Client: Which surface of the target does this nanobody cover?

Consultant: A patch of loops and strands, rich in acidic residues and including the C-terminus, on biphenyl 2,3-dioxygenase from Chloroflexota. All structures and binding effects here are computed, not measured.

Client: The target is: MSEFVKVATLDQIPAGGAKLVEIDDVRVALFNVEGQIYAIEDVCTHDGGPLVEGEIVNGHEVICPRHGARFDIRTGAALSLPAFEPTNTYAVRIEGQDVLLESPY

The starting nanobody is: QVQLQESGGGLVQPGGSLRLSCAASGLKGPFHAMGWFRQAPGKEREFVAMIARIGDIADYADSVKGRFTISRDNGKNTVYLQMDSLKPEDTAVYYCAATLRPDDYLREPEEYRSWGQGTQVTVSS

Modelled complex:
Amino acid sequence: MSEFVKVATLDQIPAGGAKLVEIDDVRVALFNVEGQIYAIEDVCTHDGGPLVEGEIVNGHEVICPRHGARFDIRTGAALSLPAFEPTNTYAVRIEGQDVLLESPY
Amino acid sequence: QVQLQESGGGLVQPGGSLRLSCAASGLKGPFHAMGWFRQAPGKEREFVAMIARIGDIADYADSVKGRFTISRDNGKNTVYLQMDSLKPEDTAVYYCAATLRPDDYLREPEEYRSWGQGTQVTVSS
Repeated sequence: MSEFVKVATLDQIPAGGAKLVEIDDVRVALFNVEGQIYAIEDVCTHDGGPLVEGEIVNGHEVICPRHGARFDIRTGAALSLPAFEPTNTYAVRIEGQDVLLESPY
Repeated sequence: QVQLQESGGGLVQPGGSLRLSCAASGLKGPFHAMGWFRQAPGKEREFVAMIARIGDIADYADSVKGRFTISRDNGKNTVYLQMDSLKPEDTAVYYCAATLRPDDYLREPEEYRSWGQGTQVTVSS
């Protein structure tokens, strides 16, 4: 049974914004896509680049800042080379103003 | 949640070979490192080999260097251990381990968050 842990509040992640959090030694990028919070692992599957720092394009895609691989923020899918493996994604639960994140393991 | 499943263990004569496989499920993307540990009767669990995903950096215990080769499937959470020139002292339960911890050269069991249930390797005449 997955454990959920508070990692942020909604006001820390405005629409179109992103926030890095850590849980159990895992770096997780939280993104606000039109009012919904998504969580993907903050590691480009090509070279380890920090996805939280990437440019958001088309409303829901993030560009890895190192070599430009694109990932779908909502699903973790790799959308362009040089990445071809998806990122890990994690469930998000909102309780009041609290953003809770599924434990990675 | 995250689960690791080993396969490929068995009985083999000294000098023989076995290939162990470990598949992970419960994640869409890869672990940062996967590895193998082993435990013989009456001994503590010991490091055998690990591979870090970025750079495909492999590390081996001295006792298996030159005989064992670790590898992974690109794009999958699967790791393999090719064991050649097997000796009776290689007899043990072999455990697969994995971590999302983004470090290289992870030799300590407490550095791995996910573990398989183990597969028996027996090297006997």

Numbering is sequential along each chain, not by an antibody scheme. The reference is the best design so far.

What happens to binding with H32R and R113A? Binder H32 hydrogen-bonds to target E41 and touches V43; binder R113 salt-bridges target D25 and touches Y105.

Consultant: It likely drops sharply. No reliable pose emerges, and neither mutation can be blamed alone.

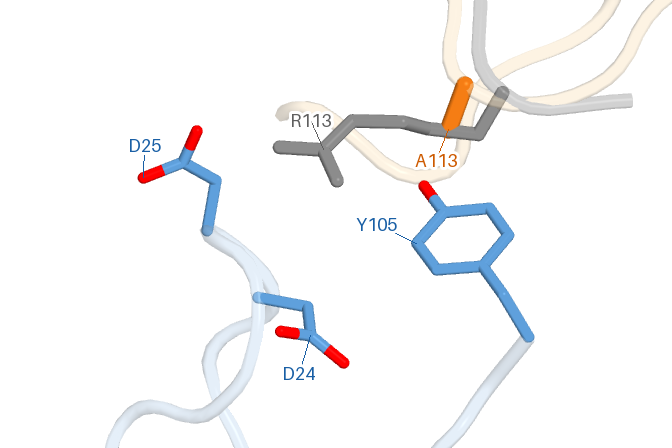
R113A near target D24, D25 and Y105, with the old side chain gray, the new orange and target residues blue. In every panel, a dashed line is a polar contact in that particular model; the description keeps to bonds found in a majority of the models.

Client: How does binding shift with L27Y and R113N? Binder L27, in CDR1, rests against target N88.

Consultant: Downward, by prediction, with no dependable placement. Losing arginine's charge may contribute.

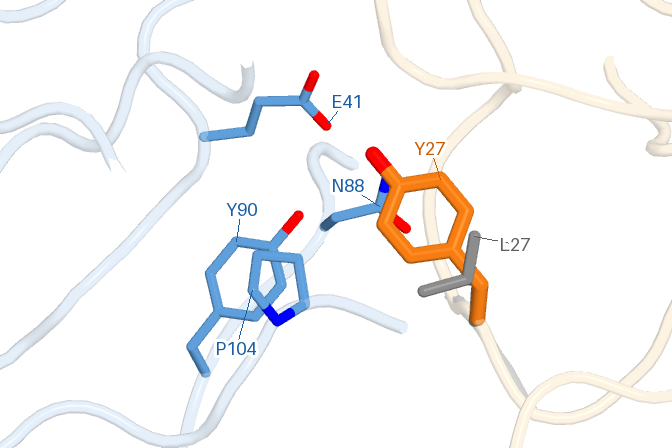
L27Y overlaid on the earlier pose, near target N88, Y90 and P104.

Client: How would you classify G29D with F31Y, in CDR1? The glycine backbone hydrogen-bonds to target N88; the phenylalanine grazes target Y105.

Consultant: Strongly detrimental in the model. The pose is uncertain, though aspartate plausibly suits this acidic surface poorly.

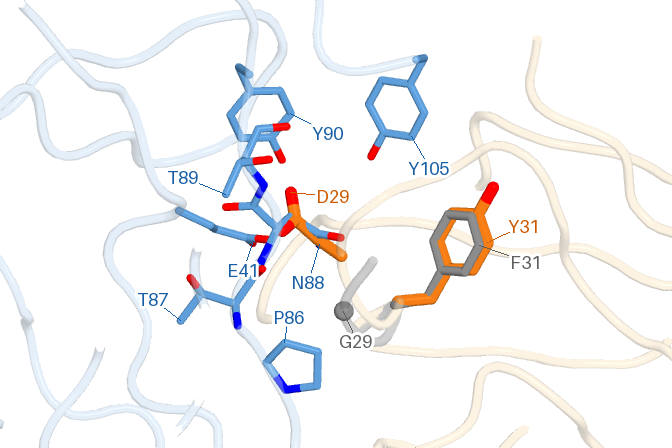
G29D and F31Y overlaid on the earlier pose, near target E41, N88 and Y105.

Client: Is G29Y with I54S neutral? Binder I54, in CDR2, leans on target D47.

Consultant: No, it is predicted to be detrimental. Without a trustworthy pose, the cause is unclear.

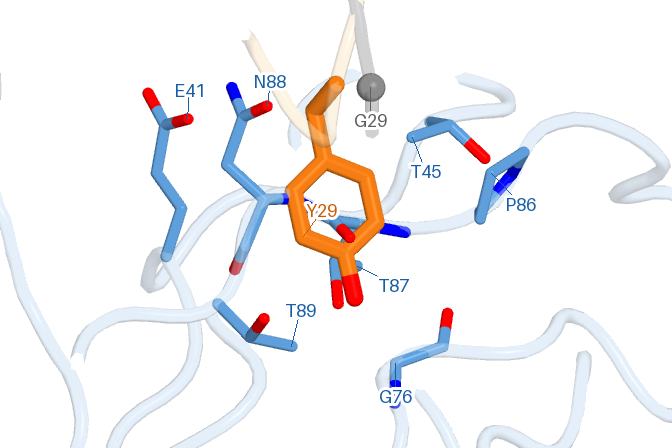
G29Y overlaid on the earlier pose, near target T45 and N88.

Client: Do G29R and P102Y hold the target more firmly? Binder P102, in CDR3, only brushes target D25.

Consultant: Yes, more firmly by prediction, and this becomes the reference. The pose shifts. Binder R29 salt-bridges target E102, hydrogen-bonds to the T89 and P104 backbones, and lies against N88 and Y90. Binder Y102 meets target V43 and G48 and bonds to the D47 backbone, while binder K28 gains hydrogen bonds. Both larger side chains reach new partners, so either may be responsible.

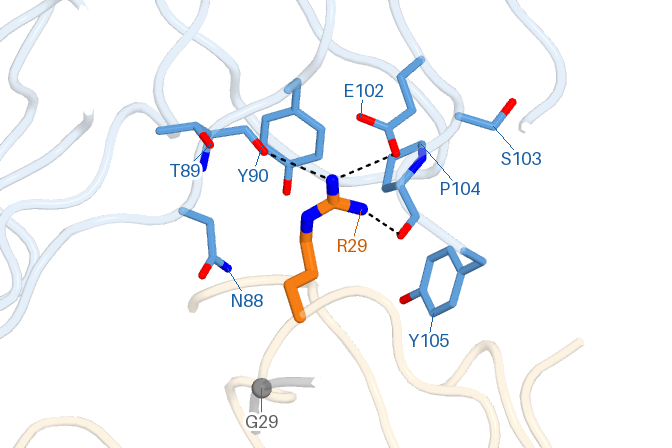
G29R, with the old binder overlaid on the new pose, near target T89, E102 and P104.

Client: Briefly, how do R29K and I54Q change binding? Binder I54 now contacts target T45 and D47.

Consultant: They likely erode it. Lysine keeps the salt bridge but loses the backbone bonds, and glutamine hardly makes contact. Arginine's branched tip may matter because it can donate hydrogen bonds to well-separated partners.

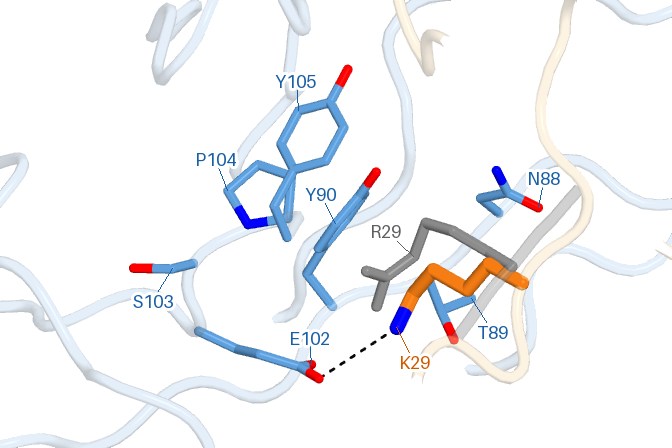
R29K near target T89, E102 and P104.

Client: What happens with K28N and L100M? Binder K28 bonds to target S2 and the S103 and Y105 backbones. Binder L100, in CDR3, sits against target P104 and Y105, bonding to the latter through its own backbone.

Consultant: Binding likely stays put, and the reference stands. Asparagine has no lasting contact; methionine keeps the backbone bond and touches target V26 and Y105. The lysine's bonds seem dispensable, unless new packing compensates.

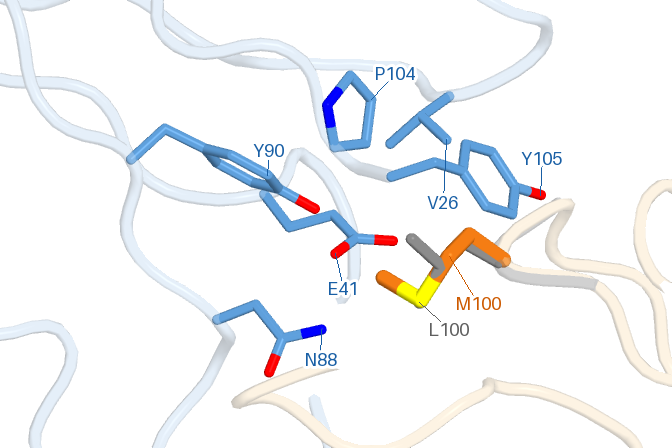
L100M near target V26, P104 and Y105.

Client: Can you tell me how binding shifts with I54S and R113Y? Binder R113, in CDR3, now pairs with target D24 and D25.

Consultant: Steeply downward, as computed, with no settled pose. Tyrosine cannot form those salt bridges, a plausible cause, though the isoleucine is gone too.

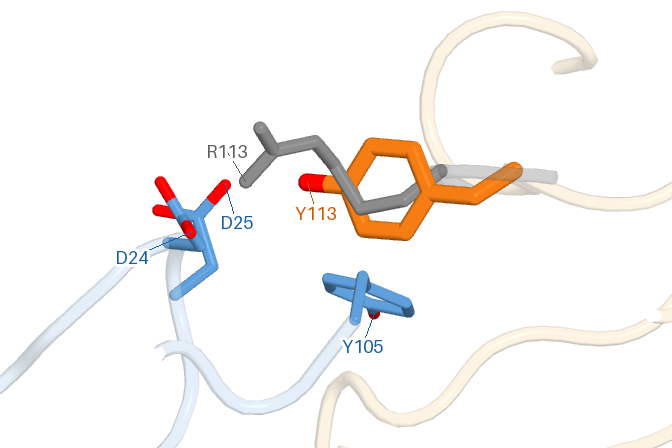
R113Y near target D24, D25 and Y105.

Client: Is R29K with R53E enhancing, neutral or detrimental? Binder R53, in CDR2, salt-bridges target E85.

Consultant: Detrimental, by prediction. Here lysine lacks the links to target E102 and P104, and glutamate finds no steady partner, perhaps repelled by target E85.

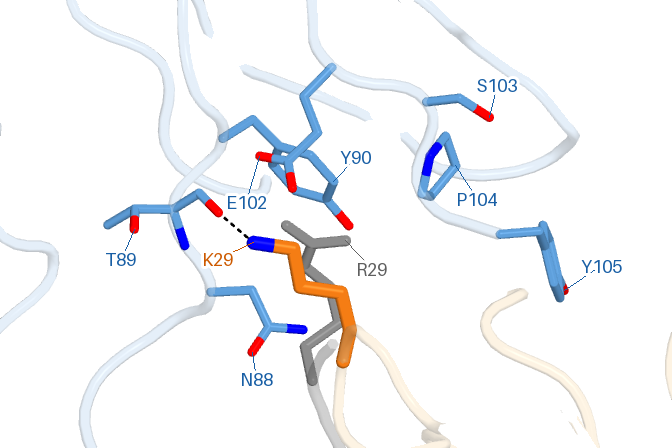
R29K near target N88, T89, Y90 and E102.

Client: Is R29G with S114G neutral? Binder S114, in CDR3, skims target Y105.

Consultant: No, likely detrimental. Binder G29 only grazes target N88, and binder G114 has no lasting contact. Since binder Y102 remains, this suggests the arginine's network matters in its own right.

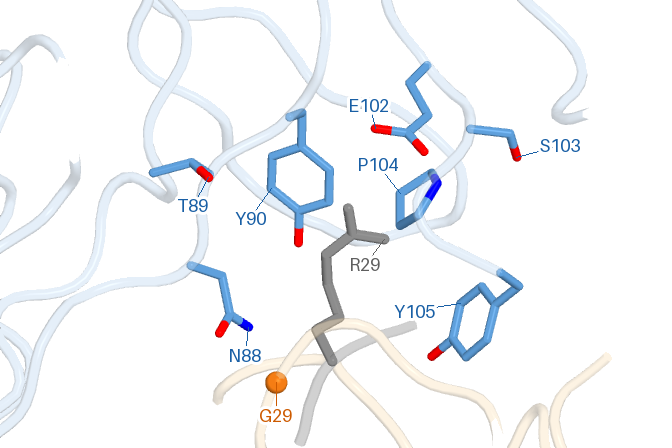
R29G near target N88, Y90 and E102.

Client: I'm curious whether T99N and R113L tighten the hold. Binder T99, in CDR3, hydrogen-bonds to target Y105.

Consultant: No, the predicted hold is far weaker, with no credible pose. Every round replacing binder R113 has fared badly, suggesting its charge matters, although it never changes alone.

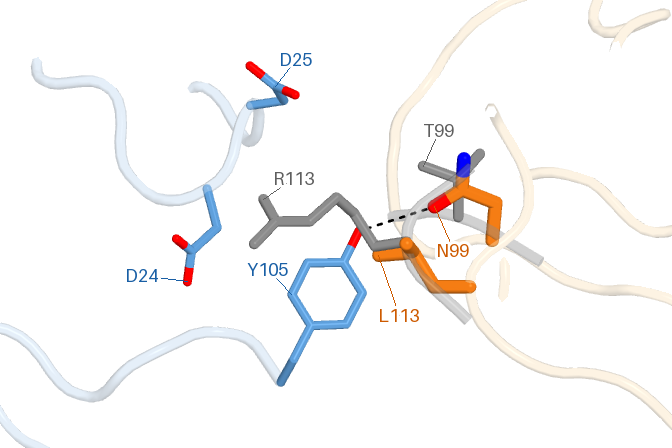
R113L and T99N near target D24, D25 and Y105.

Client: What do R101K and S114M do? In CDR3, the arginine lies against target D25, and the serine skims target Y105.

Consultant: They boost predicted binding and are carried forward. Lysine preserves the contact, while methionine settles against target Y105. A longer nonpolar side chain meeting that tyrosine is the likelier explanation, but it isn't isolated.

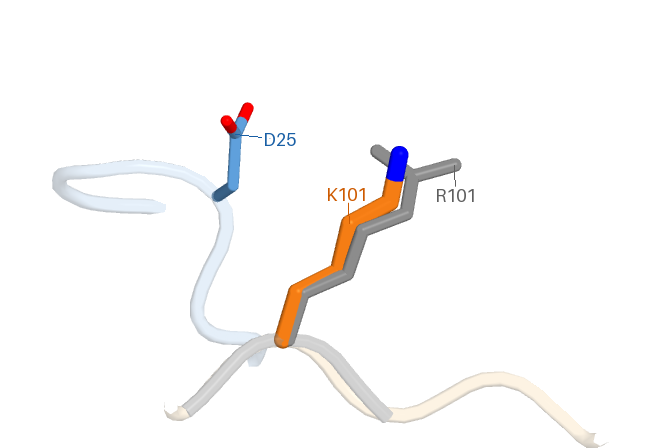
R101K beside target D25.

Client: What happens with P30F and G55R? Binder P30, in CDR1, brushes target N88; binder G55, in CDR2, has no steady partner.

Consultant: Binding likely goes up, making this the reference. The phenylalanine's backbone bonds to target N88, and the arginine grazes target H46 and D47. Binder R53 gains a bond to the target P86 backbone, while binder K28 loses some contacts. Replacing proline frees a backbone NH, which may help, as may the added positive charge.

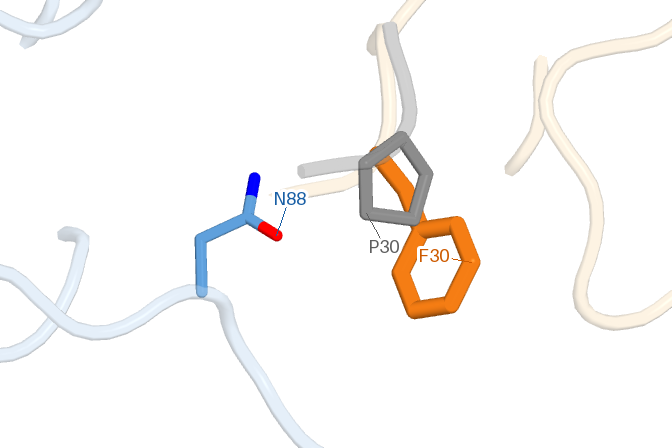
P30F beside target N88.

Client: How does binding shift, if at all, with L27F and R29A? Binder L27 lightly touches target P104 and Y105; binder R29 still bonds to target T89, E102 and P104.

Consultant: Far downward, in the model. Phenylalanine adds packing, but alanine touches only target V26, and the bonds from binder F30 to target N88 and binder R53 to target E85 disappear. Extra nonpolar contact apparently cannot replace that polar network.

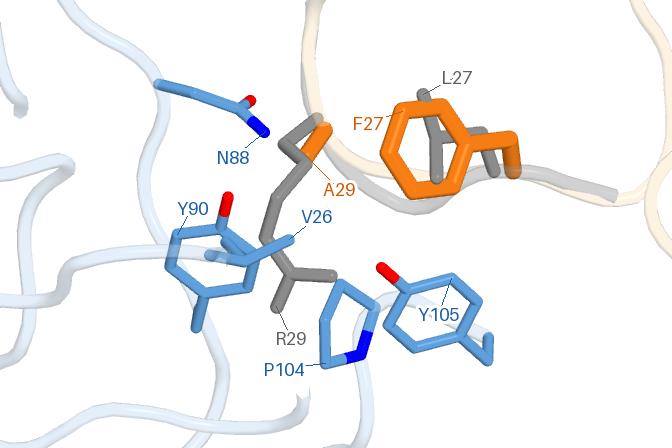
R29A and L27F, with the old binder overlaid on the new pose, near target V26, N88 and P104.

Client: How would you classify F30R with R55I? They replace the residues bonding to target N88 and grazing target H46 and D47.

Consultant: Likely detrimental. Binder R30 keeps the backbone bond and adds a salt bridge to target E85, but isoleucine makes no steady contact, and binder R53 loses its bond to target P86. Those losses may outweigh the new bridge.

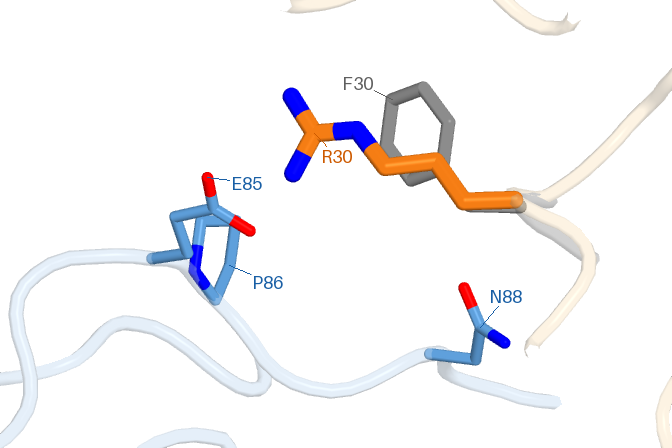
F30R near target E85, P86 and N88.

Client: Is T99Y with L100I neutral? Binder T99 now just grazes target Y105, which binder L100 holds by packing and a backbone bond.

Consultant: No, it is predicted to be severely detrimental. Isoleucine still packs but loses that bond, tyrosine makes only glancing contact, and binder F31 leaves target Y105. Bulk or branching near the backbone may distort the loop, though with gains elsewhere, the contacts don't fully explain so large a drop.

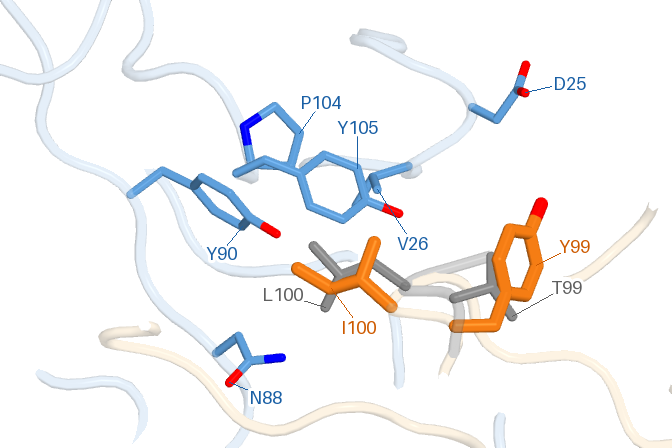
L100I and T99Y near target D25, P104 and Y105.

Client: Which design is best overall?

Consultant: The one carrying G29R, P30F, G55R, R101K, P102Y and S114M, predicted to bind far better than the start, with a confidently modelled interface: QVQLQESGGGLVQPGGSLRLSCAASGLKRFFHAMGWFRQAPGKEREFVAMIARIRDIADYADSVKGRFTISRDNGKNTVYLQMDSLKPEDTAVYYCAATLKYDDYLREPEEYRMWGQGTQVTVSS

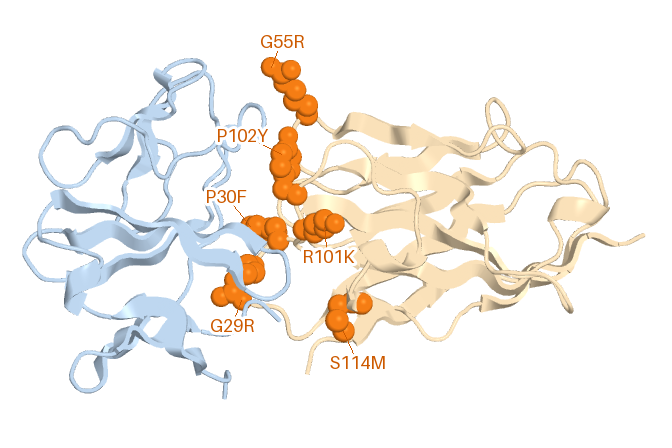
The final complex, target pale blue and binder pale orange, with side chains that differ from the start as orange spheres.

Client: What does this target want from a binder?

Consultant: Paired mutations make individual roles inferences, but the predictions favor arginines facing its acids: binder R29 at target E102 and the nearby backbone, binder R113 at target D24, and binder R53 at target E85. They favor nonpolar packing around target Y105 from binder F31, L100 and M114, and binder I54 and Y102 against the loop around target D47. Backbone bonds from binder positions 30 and 100 appear worth preserving. They disfavor removing those arginines, adding acids at binder positions 29 or 53, making 54 polar, or combining bulk at 99 with isoleucine at 100.